The target was a DUF7674 domain-containing protein from Bacillaceae.

Target sequence: MITKQNVIPLLKEACPSFEPSEEVDLNDKDELQHELSRVAGHLISLEYNGQLQREPDVFEAIEQLYIEGEADVKEAVTTGLFQAMHEMIIDQQISPEEIGMLLKPHSLKWWKTIDHFSENSGEQ

Starting nanobody, numbered sequentially like the target: EVQLVESGGGLVQPGRSLTLSCAASGFTLSTLFVGWYRQAPGKQRELVAAIVGNRTNYADSVKGRFTISRDNAKNSIYLQMNSLRPEDTALYYCAALVPREQALYWGQGTQVTVSS

Co-folded model of the target and the binder:
Amino acid sequence: MITKQNVIPLLKEACPSFEPSEEVDLNDKDELQHELSRVAGHLISLEYNGQLQREPDVFEAIEQLYIEGEADVKEAVTTGLFQAMHEMIIDQQISPEEIGMLLKPHSLKWWKTIDHFSENSGEQ
Amino acid sequence: EVQLVESGGGLVQPGRSLTLSCAASGFTLSTLFVGWYRQAPGKQRELVAAIVGNRTNYADSVKGRFTISRDNAKNSIYLQMNSLRPEDTALYYCAALVPREQALYWGQGTQVTVSS
Repeated sequence: MITKQNVIPLLKEACPSFEPSEEVDLNDKDELQHELSRVAGHLISLEYNGQLQREPDVFEAIEQLYIEGEADVKEAVTTGLFQAMHEMIIDQQISPEEIGMLLKPHSLKWWKTIDHFSENSGEQ
Repeated sequence: EVQLVESGGGLVQPGRSLTLSCAASGFTLSTLFVGWYRQAPGKQRELVAAIVGNRTNYADSVKGRFTISRDNAKNSIYLQMNSLRPEDTALYYCAALVPREQALYWGQGTQVTVSS
């Protein structure tokens, strides 16, 4: 099982361009969630620049977090990473499907679930 | 065991108000993604309102008329529905996403009928 303290190192290994914050207590739920929102910002910046599809290791890492993560890790990925990414794509005019096309099966299931909860367009 | 139980539905005249309630058991709402959905006959279930973290989301058709709220002390979620219209007629469902459990829970629904 992947623990909270291992989440950011795993994502950094999969996405070397991400620069982790200094002096973050990764065992603290709120600090981990905040750091994951920084990962979200980095990934959405890559998508905006057309570069995210070149980082396949990061999608495998996210999948492993959902498969092998402890309950707190799964919660943090959902609330810290995916929720933050979903909020950012609205501001950047990126469709949820563009992100979904890059995700593996388990992470894609939860990405779609968040999309349904966060979508408030009456036309869709 | 997680349960969501809706109440407060009924038959009302257009322009009137109703408050729906959703009582949760088996988990604490303060850490959840929660929302109200509705399904009219022959239509797909659609989001009405949701609380996601510290943000609220509303369908365009209900903005300004409906308000979602959460009372953590009562472990409950509410939907205040003002200025009701016939097109608001639907079965209303409470839903909760529990990320720690990788689970989405639904209530059984409460009927709202807006008719003269």

All structures and effects on binding were predicted computationally, not measured.

## Variant 1: F33->V

The CDR1 mutation F33->V was predicted to be tolerated. Phenylalanine had rested against target T78, Q83 and F117, and the smaller valine kept only the last two. Binder L47 replaced L97 as a contact for target F117, and binder R55 reached target I90, which may have offset the loss. The starting design remained the current lead.

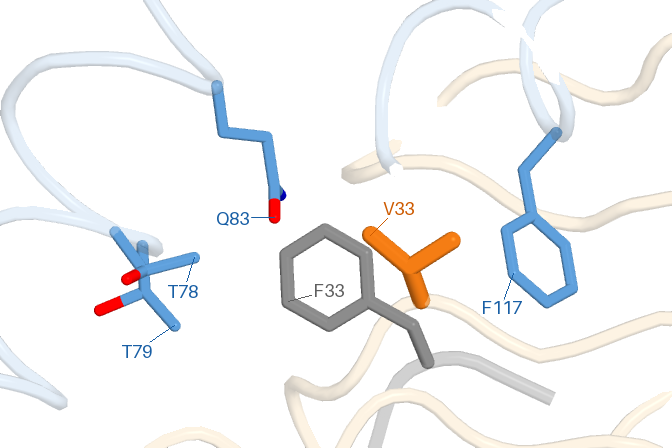
F33->V beside target T78, T79, Q83 and F117, with the old side chain in gray, the new one in orange and target residues in blue. Throughout, dashed lines are the polar contacts of just the one model drawn; the text goes by what most predictions agree on, which may be fewer bonds.

## Variant 2: N57->F

In CDR2, N57->F was expected to hurt binding. Asparagine had only grazed target F117 and S118. The variant could not be placed reliably on the target, so a poor fit for the bulky ring was only a possible explanation. N57 was retained.

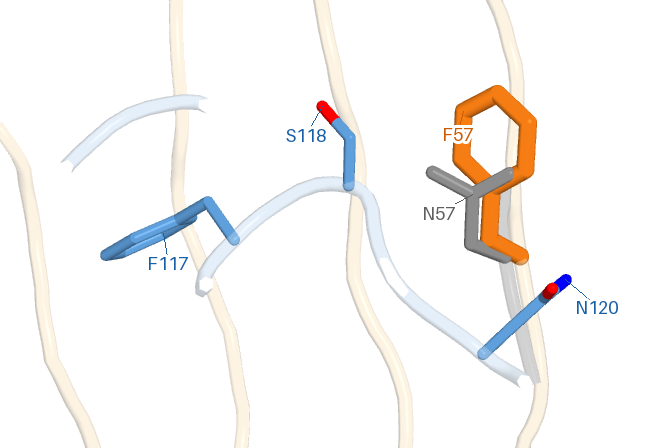
N57->F overlaid on the current lead's pose, near target F117, S118 and N120.

## Variant 3: Q102->P

Q102->P, in CDR3, was predicted to be damaging and was dropped. Glutamine had lain against target K74 and W110, whereas the variant had no dependable pose. Proline restricts the backbone and has little reach, either of which could have disturbed those contacts.

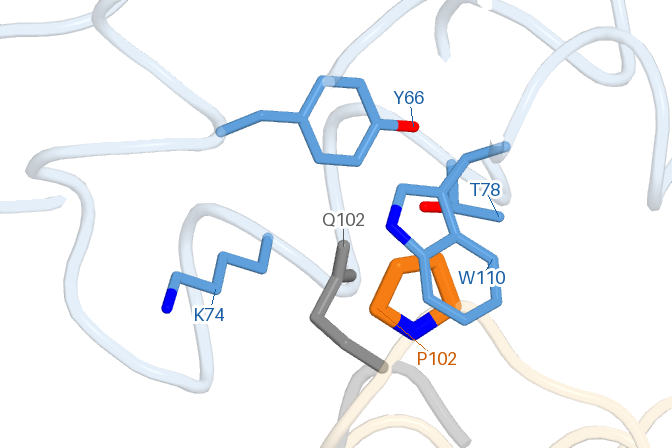
Q102->P superimposed on the current lead's pose, with target Y66, K74, T78 and W110.

## Variant 4: R100->H

A harmful effect was predicted for the CDR3 mutation R100->H. Arginine had packed against target A71 and E75 and formed salt bridges with D72 and E75. Histidine is shorter and mostly uncharged, so it probably served this acidic patch poorly, although its placement was uncertain. R100 stayed.

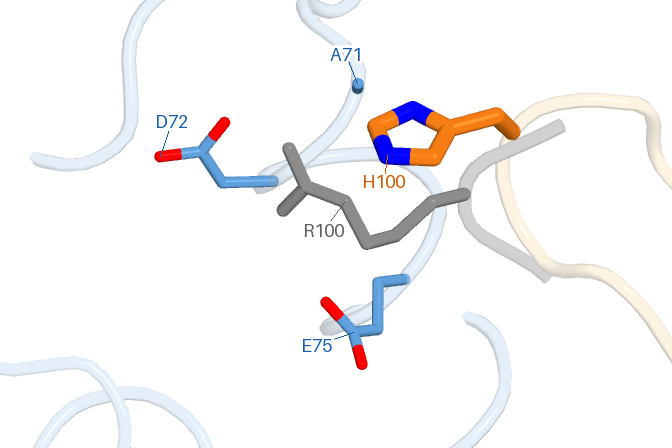
R100->H laid onto the current lead's pose, beside target A71, D72 and E75.

## Variant 5: A59->G

A59->G, in CDR2, was predicted to be harmless. Alanine and glycine both merely brushed target N120, suggesting that the methyl group contributed little to the interface. The current lead was unchanged.

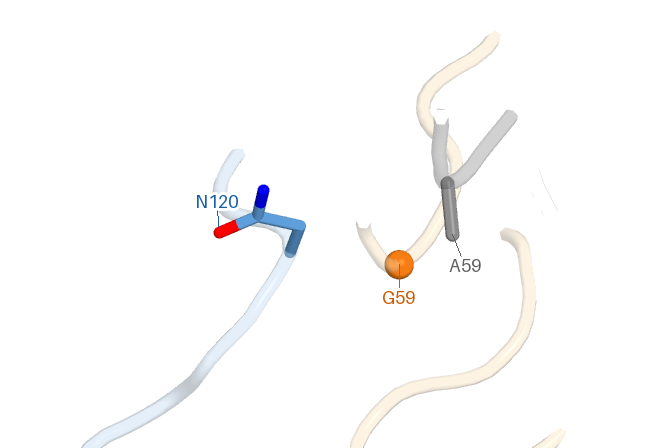
A59->G next to target N120.

## Variant 6: Q102->F

Binding was expected to suffer with Q102->F, which was not kept. No credible arrangement of the complex emerged to show what became of glutamine's contacts with target K74 and W110. A rigid aromatic ring may have been too large or awkwardly shaped for that space.

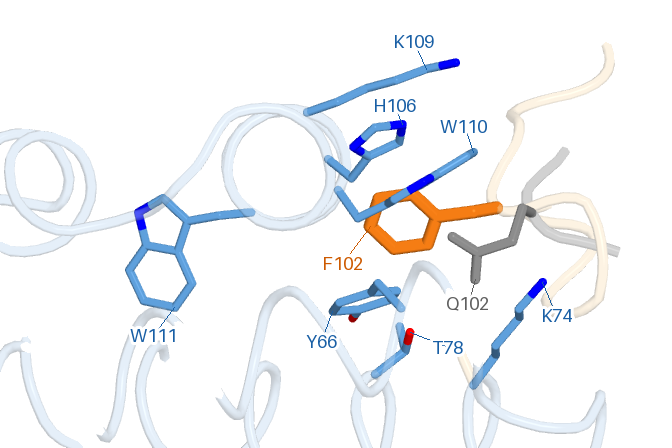
Q102->F overlaid on the current lead's pose, among target residues including Y66, K74, T78 and W110.

## Variant 7: R55->K

The CDR2 mutation R55->K was predicted to be tolerated. Arginine had packed against target E87 and formed a salt bridge with it, while lysine, despite the same charge, only skimmed target E87 and E123. Binder L32 gained contact with target T79. Either the salt bridge mattered little or the new packing compensated, and the mutation was not adopted.

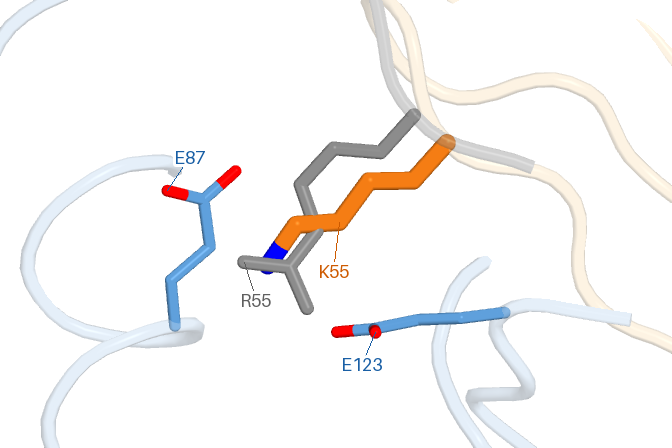
R55->K with target E87 and E123.

## Variant 8: Q102->L

Q102->L was predicted to be advantageous, and the variant became the current lead. Leucine preserved glutamine's contacts with target K74 and W110 and added Y66. Elsewhere, binder N57 gained a hydrogen bond to the backbone of target F117.

Two aromatic rings and the hydrocarbon stem of a lysine offer a largely nonpolar surface, which plausibly suited leucine better than an amide. Since proline and phenylalanine had both fared poorly, shape appeared to matter alongside hydrophobicity.

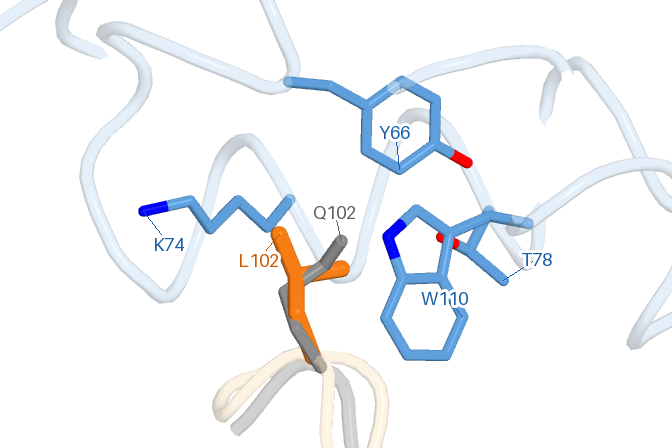
Q102->L among target Y66, K74, T78 and W110.

## Variant 9: L97->F

Added to Q102->L, the CDR3 mutation L97->F was expected to help. Leucine had contacted target W110, T113 and F117, and phenylalanine held these while extending to T78. The larger, flat side chain probably filled the space by the target's aromatic residues more completely. The current lead now carried L97->F + Q102->L.

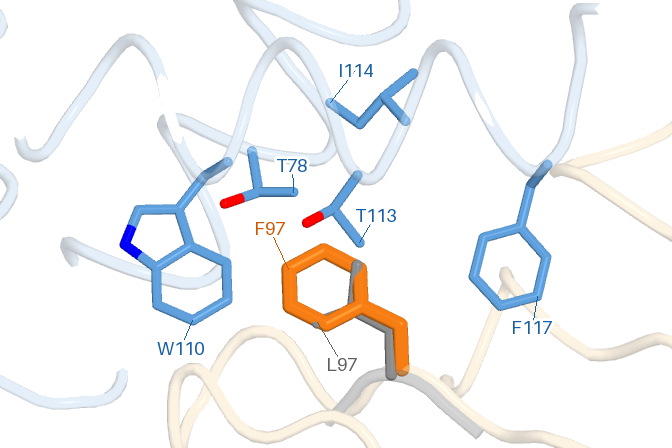
L97->F with target T78, W110, T113, I114 and F117.

## Variant 10: F33->W

F33->W was predicted to be severely damaging and was discarded. Tryptophan touched the same target residues as phenylalanine did in the current lead: T78, Q83, I114 and F117. Binder R55 gained a salt bridge with target E87, and contact with target T79 passed from binder L32 to P99. These changes did not explain so large a decline, though the bigger ring may have crowded the site.

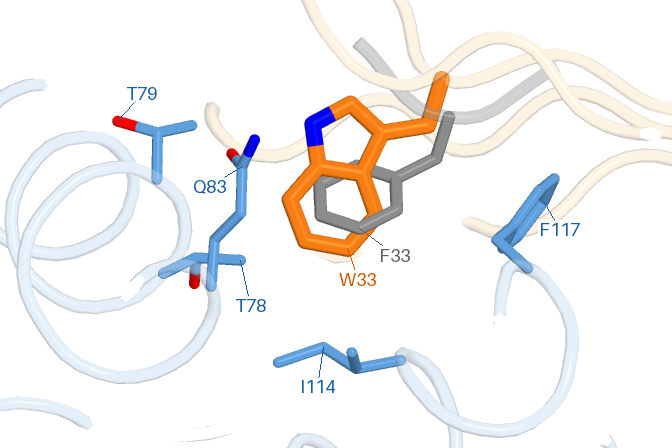
F33->W beside target T78, T79, Q83, I114 and F117.

## Variant 11: F33->N

At the same position, F33->N was predicted to be harmful. Asparagine formed a hydrogen bond with target Q83 and still met F117, but gave up phenylalanine's packing against T78 and I114. Binder L32 also lost target T79. Because the small, nonpolar valine had been tolerated in the starting design, polarity seemed a likelier cause than reduced size alone. F33 was kept.

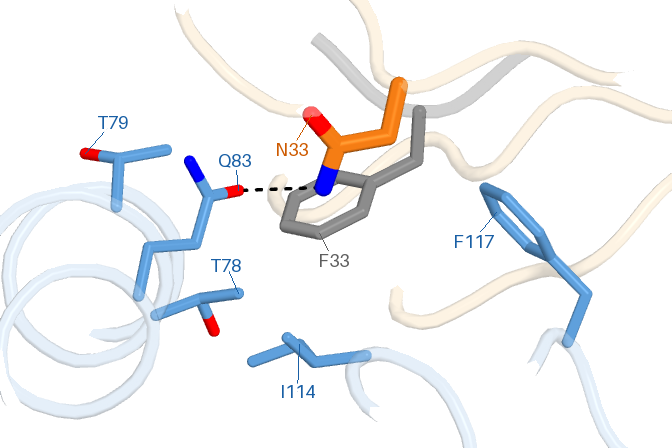
F33->N with target T78, T79, Q83, I114 and F117.

## Variant 12: R100->V

R100->V was expected to hurt binding greatly and was not carried forward. The variant yielded no trustworthy pose, but a short, uncharged valine cannot reproduce arginine's salt bridges with target D72 and E75. Together with the histidine result, this suggested that the acidic patch called for a long, positively charged partner.

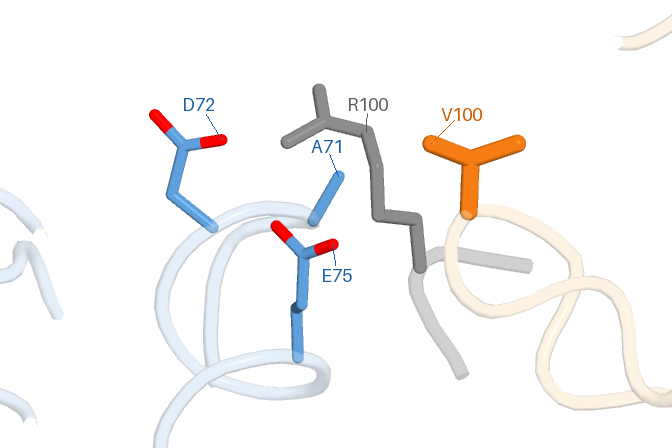
R100->V superimposed on the current lead's pose, near target A71, D72 and E75.

## Variant 13: V52->Y

The prediction for V52->Y, in CDR2, was that it would be damaging. Valine had packed against target F117, whereas tyrosine lay against Q83 and S118 and hydrogen-bonded to the latter. Binder Y37 gained packing with target H116 and F117 and a hydrogen bond to H116, while binder L32 lost target T79. The added contacts apparently did not make up for losing a compact nonpolar group beside target F117, and V52 was retained.

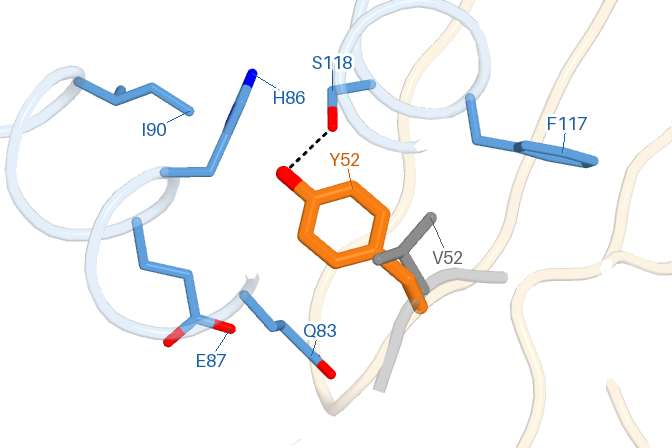
V52->Y among target Q83, H86, E87, I90, F117 and S118.

## Variant 14: A59->G

Tried again, now alongside L97->F + Q102->L, A59->G was predicted to be neutral. A glancing contact with target N120 gave way to an equally faint one with S121, consistent with a position at the edge of the interface. The current lead kept its alanine.

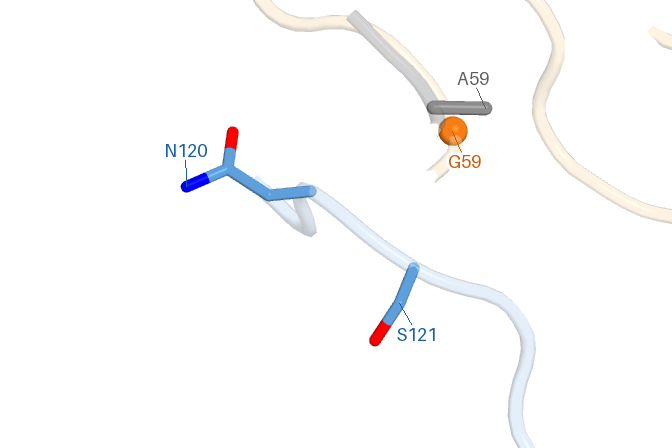
A59->G near target N120 and S121.

## Variant 15: L104->I

The CDR3 mutation L104->I was expected neither to help nor to hurt. Leucine had rested on target F117, and isoleucine met W110 and T113 instead. Binder Y37 picked up contact with target F117, while binder L32 lost target T79. This looked like an even exchange of packing, and the current lead stood.

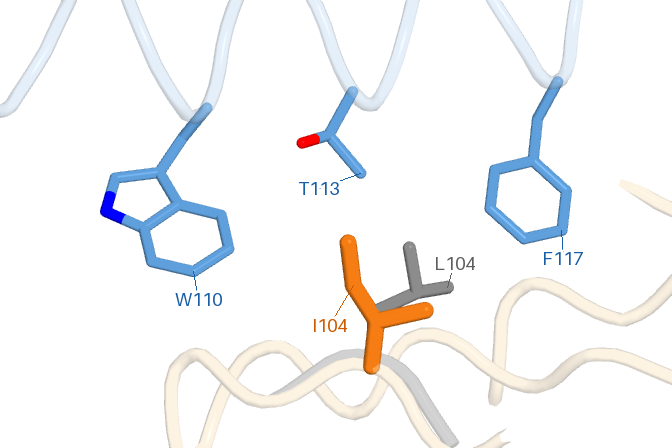
L104->I beside target W110, T113 and F117.

## Variant 16: L32->A

In CDR1, L32->A was predicted to be highly advantageous, making this variant the current lead. Leucine had packed against target T79, while alanine made no persistent contact with the target. The gains lay elsewhere: binder T31 packed against and hydrogen-bonded to target E75, and binder Y37 hydrogen-bonded to target H116. Meanwhile, binder F33 lost target Q83, binder F97 lost target T78, and binder N57 lost its hydrogen bond to the target backbone at F117.

Removing bulk may have let the nanobody settle into a better position. Simply losing the T79 contact was unlikely to be the reason, because several variants had lost it without improving.

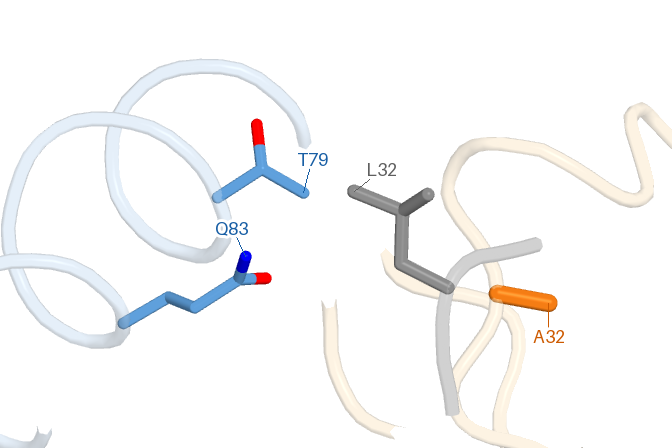
L32->A with target T79 and Q83.

## Final design and target preferences

The best design carried L32->A + L97->F + Q102->L. It was predicted to bind far better than the starting nanobody, and its interface was modelled with confidence.

Final sequence: EVQLVESGGGLVQPGRSLTLSCAASGFTLSTAFVGWYRQAPGKQRELVAAIVGNRTNYADSVKGRFTISRDNAKNSIYLQMNSLRPEDTALYYCAAFVPRELALYWGQGTQVTVSS

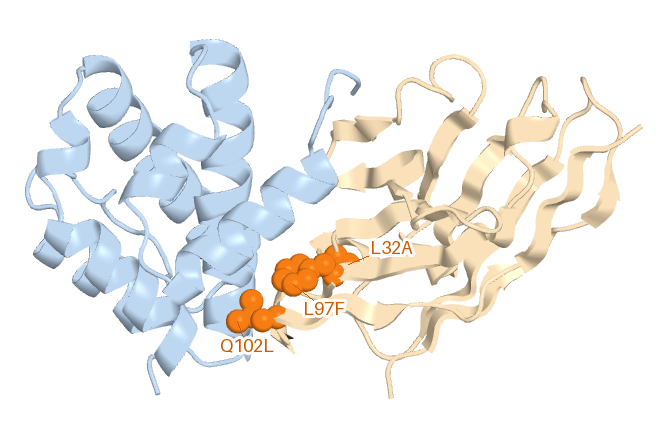
The whole final complex, with the target in pale blue, the binder in pale orange and the side chains of L32->A + L97->F + Q102->L as orange spheres.

The predictions favored a binder that surrounded target F117 with well-fitted nonpolar side chains, supplied here by F33, L47, A50, V52, F97 and L104. Near target W110, phenylalanine was preferred to leucine at binder position 97, and leucine was the best residue tried at 102, where it also reached target Y66 and K74.

Polar contacts complemented this core. Binder R100 formed a salt bridge with target D72 and packed against A71 and E75, and the predictions favored keeping its length and charge. Binder T31 and Y37 hydrogen-bonded to target E75 and H116, respectively, when position 32 was a small alanine. Conservative changes at binder positions 55, 59 and 104 made little difference.

On the binder, the predictions argued against histidine or valine at 100, proline or phenylalanine at 102, tryptophan or asparagine at 33, tyrosine at 52 and phenylalanine at 57. Added aromatic bulk was favored only at 97. Overall, they favored nonpolar side chains sized to each site, a positive charge facing the target's acidic patch, and little bulk at binder position 32.